Substitutions in a minibinder against a Streptomyces phosphopantetheinyl transferase

The starting design is a 91-residue minibinder that lays its β-strands against those of the target, a 4'-phosphopantetheinyl transferase superfamily protein (possibly a single domain) from an unclassified Streptomyces. All structures and binding effects described here come from computation, not measurement.

Target sequence: MVVPGAEAVGVDIENGVITPRAAGFVLAERERRTLLGPPGGYTARDLFAAKEAAFKALSSMGRLGDFTFWRIGLRRFGDGLLASYRGEPVPVWVRSEADLSFAVAIRR

Starting design: QKTLTIFFGDSKPVVPFELPDGFALTPDGKLVLGKEAEDAKLTFTAVLKSKKDGKELSRVEVIIEYDKETEEVTITFKHNGKPVLTVTVEL

Co-folded model of the target and the binder:
Amino acid sequence: MVVPGAEAVGVDIENGVITPRAAGFVLAERERRTLLGPPGGYTARDLFAAKEAAFKALSSMGRLGDFTFWRIGLRRFGDGLLASYRGEPVPVWVRSEADLSFAVAIRR
Amino acid sequence: QKTLTIFFGDSKPVVPFELPDGFALTPDGKLVLGKEAEDAKLTFTAVLKSKKDGKELSRVEVIIEYDKETEEVTITFKHNGKPVLTVTVEL
């Protein structure tokens, strides 16, 4: 799918396994409940990669704080995810293969 | 303005060779494409390393293609020769 008017793209690649405890640290309860596992279809690594990609795309607007992960909210949107931070919507696409997660976030 | 910034950050090393005209790589790992760029294809390998001991964990091929006529940038990730994710954006 083509995203018109893009100004920034954040890219992230993550490997390995994110433990449930670590996921609880970086994901809100609603994100874990609605996005993780078979009902949501994403792994914790996928969601971590999504937030990293979104953070990078948002960084193009200026300096962001170091605490940003838990302030970036994720929700399902179409066949992907929508990240939001301070009202700024950022579409994110994530795919897993083997032990890797690939995320691309697009900011308009 | 027709500048696209692509952030890879420090989550993986980027191994650029020569960049096509109109592409620039900043010291902090951003790839910038200006409106004056021509058709181009950039291919590089991202090497994921352990932050614990620097050991190589995986390799991913990243392909970035710019089509001047459509003003579209396509980003493709390949792992073990297989395209895993392709995204196209319009400037």

The binder's first strand pairs with the backbone of target Glu7, Val9 and Val11, and its seventh with that of target Val3, Gly5 and Ala6. Binder Val60, Ile75, Phe77, Leu85, Val87 and Val89 cover a hydrophobic face that includes target Val9, Val11, Ile13, Phe102, Val104 and Ile106. Every substitution is made in the binder, and each mutant is built from and compared with the working design, the best so far.

1. Were the binder to take on Leu57 to Ile, the predicted result would be no change in binding. Both isomers rest against target Asn15, and binder His79 additionally reaches target Phe102. This contact appears indifferent to where the side chain branches, and Leu57 stays.

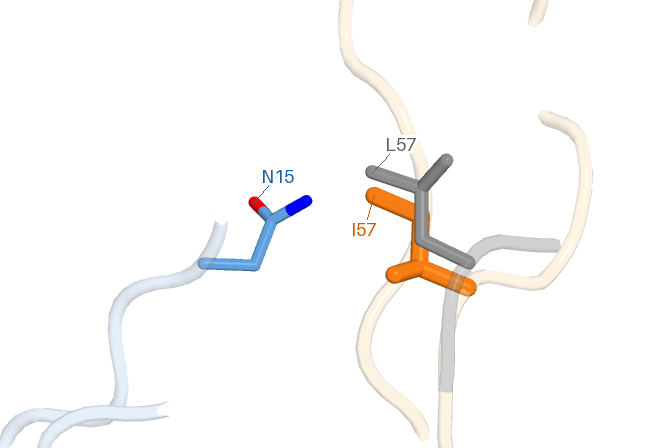
Leu57 to Ile beside target Asn15, with the old side chain gray, the new one orange and target residues blue. In every panel, a dashed line is a polar contact in that particular model; the text goes by what most predictions agree on, which may be fewer bonds.

2. Relative to the working design, Ile6 to Phe probably binds the same. The ring meets target Val9 as isoleucine does, and binder Phe7 and His79 pick up target Ala8 and Phe102, respectively. The site seems to accept a larger hydrophobic group without rewarding it, so Ile6 remains.

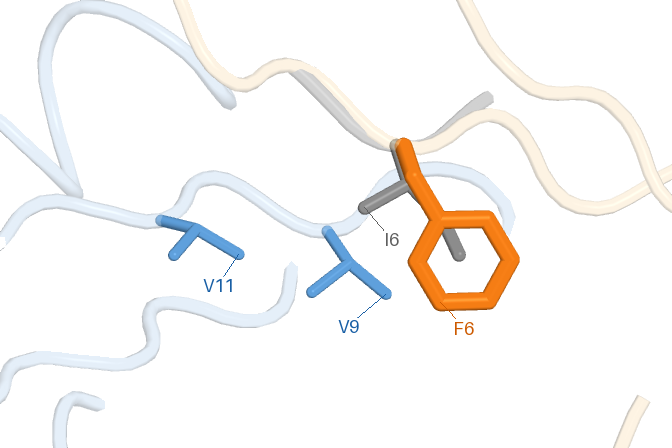
Ile6 to Phe, with target Val9 and Val11.

3. Predicted binding by the mutant combining Ile6 to Val, Leu48 to Val, His79 to Arg and Val84 to Trp trails far behind that of the working design. Arg79 forms salt bridges with target Glu97 and Asp99, and Trp84 hydrogen-bonds to target Arg95 and Glu97. The valines keep their predecessors' partners, but binder Phe77 loses target Ile13 and binder Val87 loses target Val104. The new polar bonds may not repay this looser packing, although no single substitution can be blamed. None is kept.

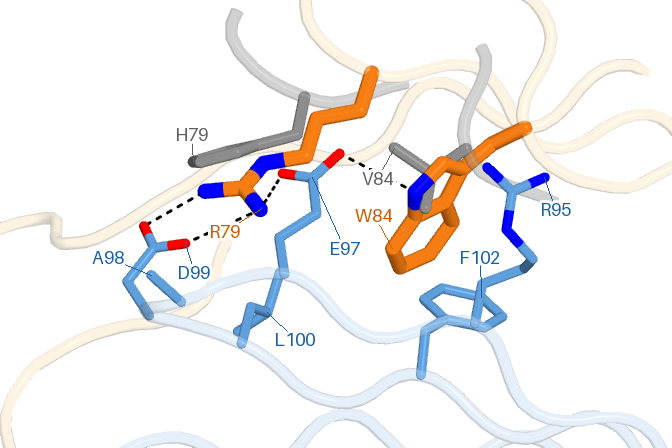
Val84 to Trp and His79 to Arg, with target Arg95, Glu97, Asp99 and Phe102.

4. For the Ile6 to Glu mutant, the predicted affinity declines. The side chain leaves target Val9 to touch target Lys56 and hydrogen-bond to Ser59, while binder Phe7 loses Lys56 and binder His79 loses target Glu97. Since phenylalanine is tolerated here, the likely problem is a carboxylate's poor fit beside a nonpolar valine. Ile6 is retained.

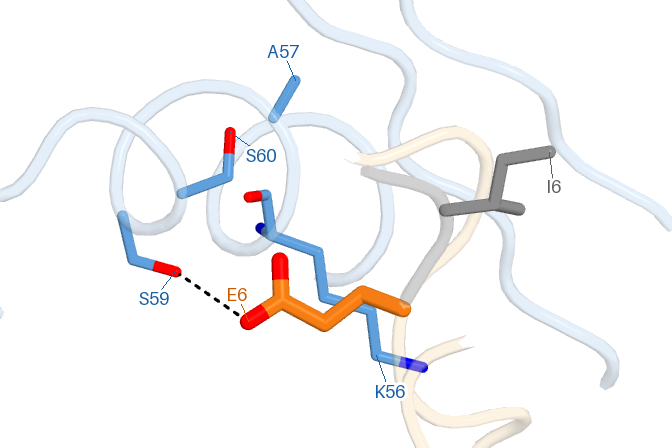
Ile6 to Glu near target Lys56 and Ser59, with the old binder laid onto the new pose.

5. Were the binder to take on Phe7 to Asn, an improvement in binding would be expected. The phenyl ring merely leans on target Lys56 and Ser59, whereas the amide hydrogen-bonds to the Lys56 backbone and to Ser59, and strand pairing persists. A small polar group plausibly suits this polar patch better, even though binder Ser58 loses target Leu100. This mutant becomes the working design.

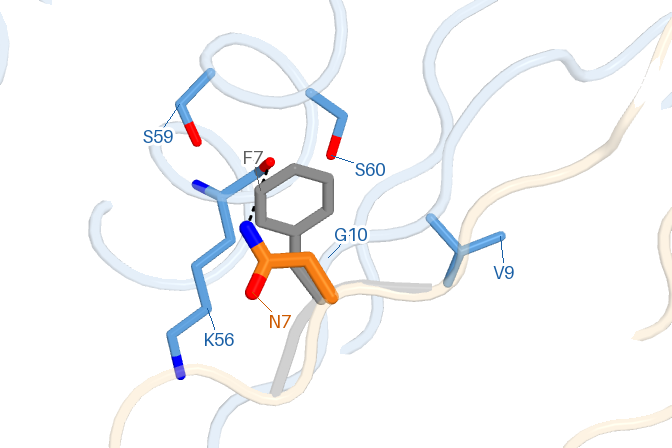
Phe7 to Asn, with target Val9, Lys56 and Ser59.

6. Relative to the working design, Lys2 to Ala probably binds equally well. Alanine gives up the lysine's contact with target Glu7, while binder Thr5 gains target Ser60. The loop contact seems dispensable, but its removal offers no advantage and Lys2 stays.

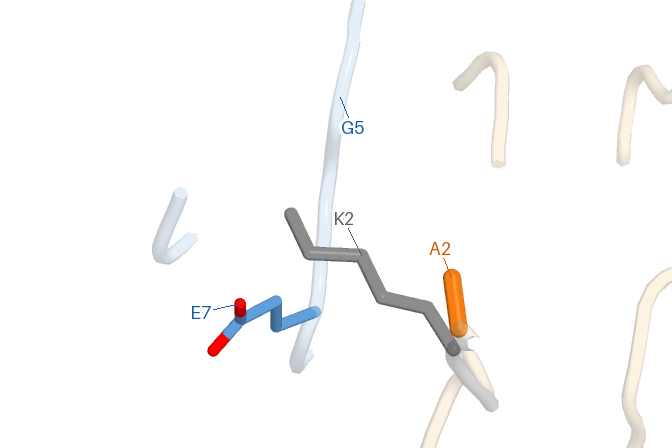
Lys2 to Ala, with target Gly5 and Glu7.

7. Computed binding by the mutant carrying Phe8 to Gln, Val62 to Met, Phe77 to Tyr and Leu85 to Glu falls far short of the working design's. No reliable binding arrangement emerges, so the new contacts are unknown. Leu85 ordinarily lies against target Trp93, Arg95, Phe102 and Ala103, and burying a charge there could be costly, but the substitutions cannot be separated. All are discarded.

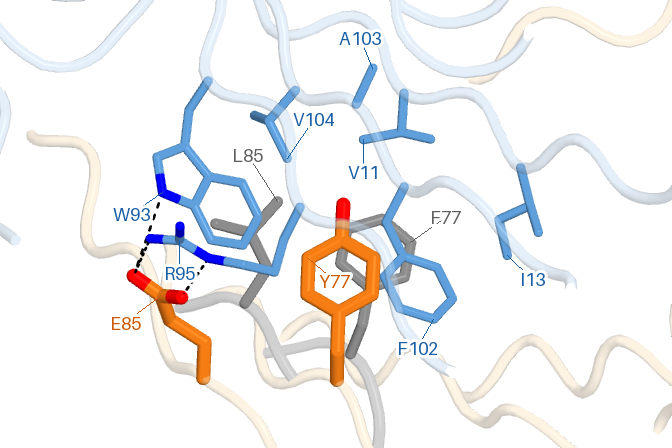
Phe77 to Tyr and Leu85 to Glu, with target Val11, Trp93, Phe102 and Val104.

8. For the Lys30 to Ala mutant, the predicted affinity holds steady. Lysine only grazes target Ser60, and alanine makes no lasting contact, so there is apparently little to lose. The working design keeps Lys30.

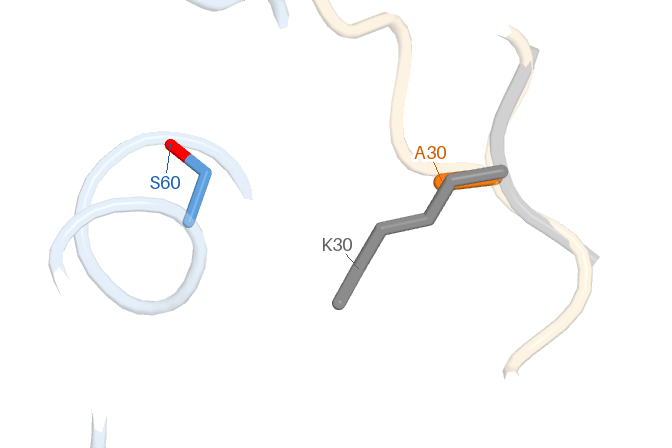
Lys30 to Ala, with target Ser60.

9. Were the binder to take on Phe77 to Gln, the modelled result would be stronger binding. Phenylalanine touches target Val11, Ile13, Phe102 and Val104; glutamine retains Val11 and Phe102 and hydrogen-bonds to the backbone of target Ala103. Binder Leu85 now reaches target Val104 and binder Val84 reaches Arg95, although binder Phe8, Leu48 and His79 each lose an interaction. Satisfying a backbone polar group within a hydrophobic face may outweigh those losses. Gln77 is carried forward.

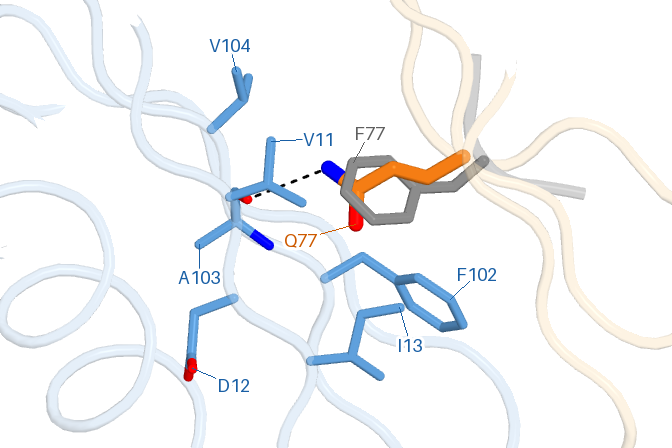
Phe77 to Gln, with target Val11, Phe102, Ala103 and Val104.

10. Relative to the working design, Asp10 to Glu probably leaves binding unchanged. Neither acid makes steady contact with the target from this loop, so the extra methylene presumably has nothing to act on. Asp10 remains.

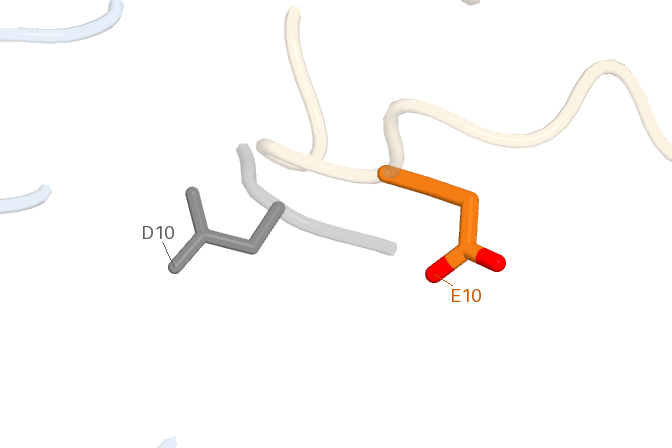
Asp10 to Glu, with no target residue close enough to be drawn.

11. Predicted binding by the Leu91 to Glu mutant trails that of the working design. The terminal leucine has no stable target partner, and glutamate only brushes target Gly5. Along the same strand, binder Thr86 gains a backbone bond to target Met1, but binder Leu85 loses target Phe102, Val89 loses Ile106, and Glu90 loses its backbone bond to Ala6. The charge may unsettle the strand's seating, and Leu91 is kept.

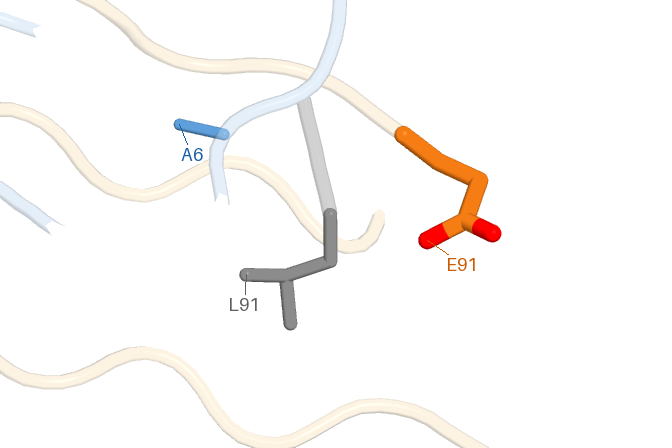
Leu91 to Glu, with target Ala6.

12. For the Lys2 to His mutant, the computed affinity is essentially unchanged. Lysine now just skims target Gly5, and histidine finds no consistent partner. As with alanine, the position seems to matter little, and Lys2 stays.

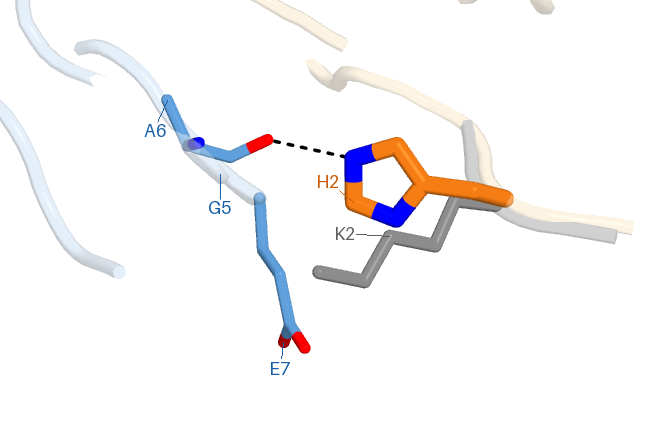
Lys2 to His, with target Gly5, Ala6 and Glu7.

13. Were the binder to take on Val60 to Glu, Glu72 to Ile, Leu85 to Gly and Glu90 to Asp together, the predicted result would be a large loss of binding. The complex cannot be modelled with confidence. Val60 normally covers target Ile13 and Phe102, and Leu85 spans the patch from target Trp93 to Val104. Charging one and stripping away the other could explain the loss, though neither is tested alone. The set is dropped.

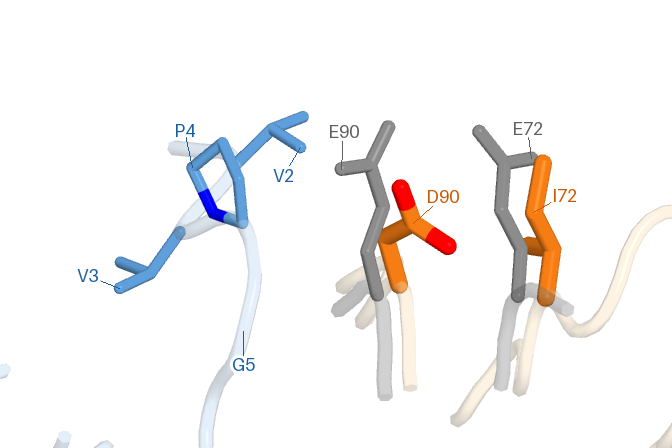
Glu90 to Asp and Glu72 to Ile, with target Val2, Val3, Pro4 and Gly5.

14. Relative to the working design, the combination of Leu4 to Glu, Phe8 to His, Leu57 to Glu and Val87 to Ala probably binds far worse. Its placement on the target is likewise uncertain. Leu4 ordinarily lies along target Ala6, Glu7 and Ala8, so glutamate might be repelled by Glu7, while alanine would offer less cover than Val87 to target Val104 and Ile106. Individual effects remain unresolved, and none is adopted.

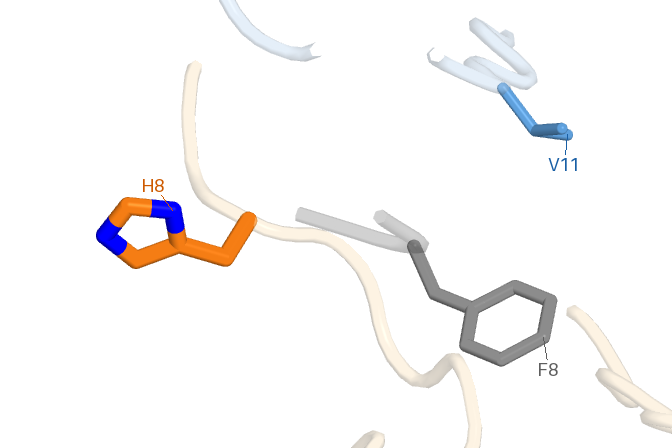
Phe8 to His near target Val11, with the mutant laid onto the earlier design's pose.

15. Predicted binding by the mutant with Thr3 to Lys, Thr5 to Tyr, Ser11 to Leu and Leu48 to Lys surpasses that of the working design. Tyr5 preserves strand pairing and trades target Ser60 for Met61, a reasonable partner for an aromatic ring. Lys3 lightly touches target Glu7, Leu11 has no steady partner, and Lys48 gives up target Leu100. Binder Asn7 and Phe8 also lose their hydrogen bonds to target Lys56. These contacts do not clearly explain the gain, and no substitution can be credited alone. All four enter the working design.

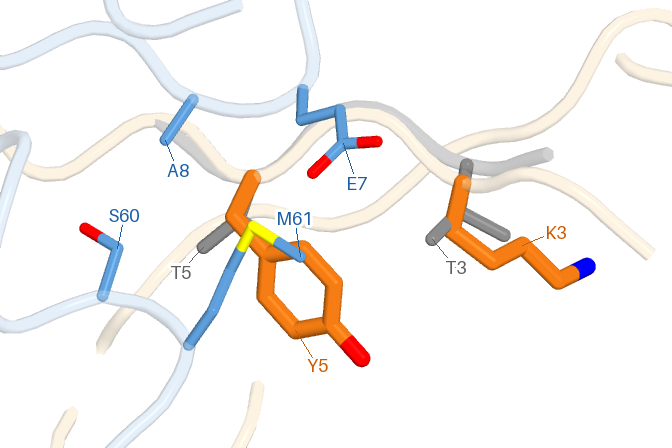
Thr5 to Tyr and Thr3 to Lys, with target Glu7, Ser60 and Met61.

16. For the Glu65 to Thr mutant, the expected affinity holds steady. Neither residue engages the target. Elsewhere, binder Lys2 exchanges a hydrogen bond to the target Gly5 backbone for a salt bridge with target Glu7, apparently an even trade. Glu65 is retained.

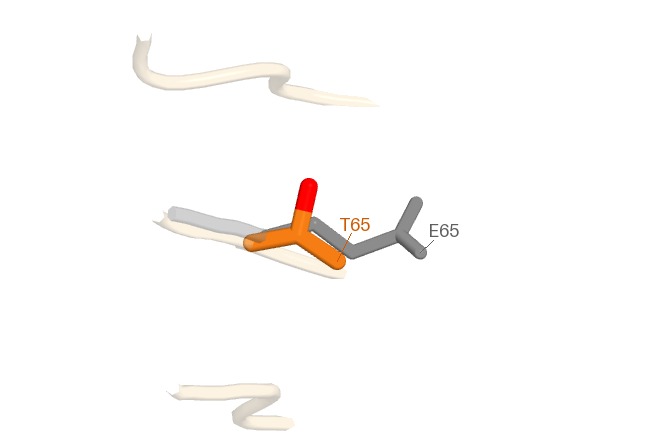
Glu65 to Thr, with no target residue near enough to show.

17. Were the binder to take on Lys3 to Arg, no change in binding would be predicted. Both cations make only glancing contact with target Glu7, probably too little for their different shapes to matter. Lys3 stays.

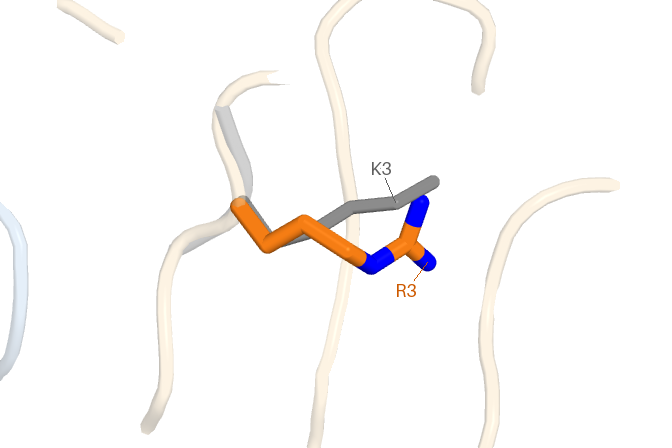
Lys3 to Arg, with no target residue within drawing range.

The best design overall is mutant 15, which carries Lys3, Tyr5, Asn7, Leu11, Lys48 and Gln77. Its interface is modelled with confidence, and it is predicted to bind far better than the starting design.

Final design: QKKLYINFGDLKPVVPFELPDGFALTPDGKLVLGKEAEDAKLTFTAVKKSKKDGKELSRVEVIIEYDKETEEVTITQKHNGKPVLTVTVEL

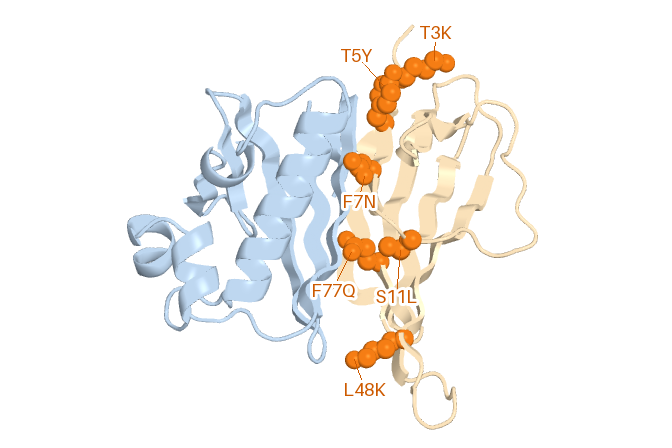
The whole final complex, with the target pale blue, the binder pale orange and the side chains that differ from the start as orange spheres.

Against this target, the predictions favor a binder that pairs strands at two places: binder positions 5 and 7 with target Glu7, Val9 and Val11, and positions 88 and 90 with the target's amino terminus. Between them, the favored designs keep aliphatic side chains at binder positions 4, 6, 60, 75, 84, 85, 87 and 89, chiefly covering target Val9, Ile13, Trp93, Phe102, Val104 and Ile106; position 6 also accepts phenylalanine. Neutral amides are preferred to phenylalanine at position 7, beside target Lys56, and at position 77, within reach of the target Ala103 backbone. Tyrosine at position 5, against target Met61, is supported only as part of a group.

The substitutions tried at binder positions 2, 10, 30, 57 and 65, when made singly, barely affect predicted binding, as does arginine for lysine at position 3. The predictions disfavor glutamate at positions 6 and 91 and, less specifically, combinations that shrink or charge the hydrophobic contact residues. Added salt bridges at the rim do not guarantee a predicted gain when the packing beside them loosens.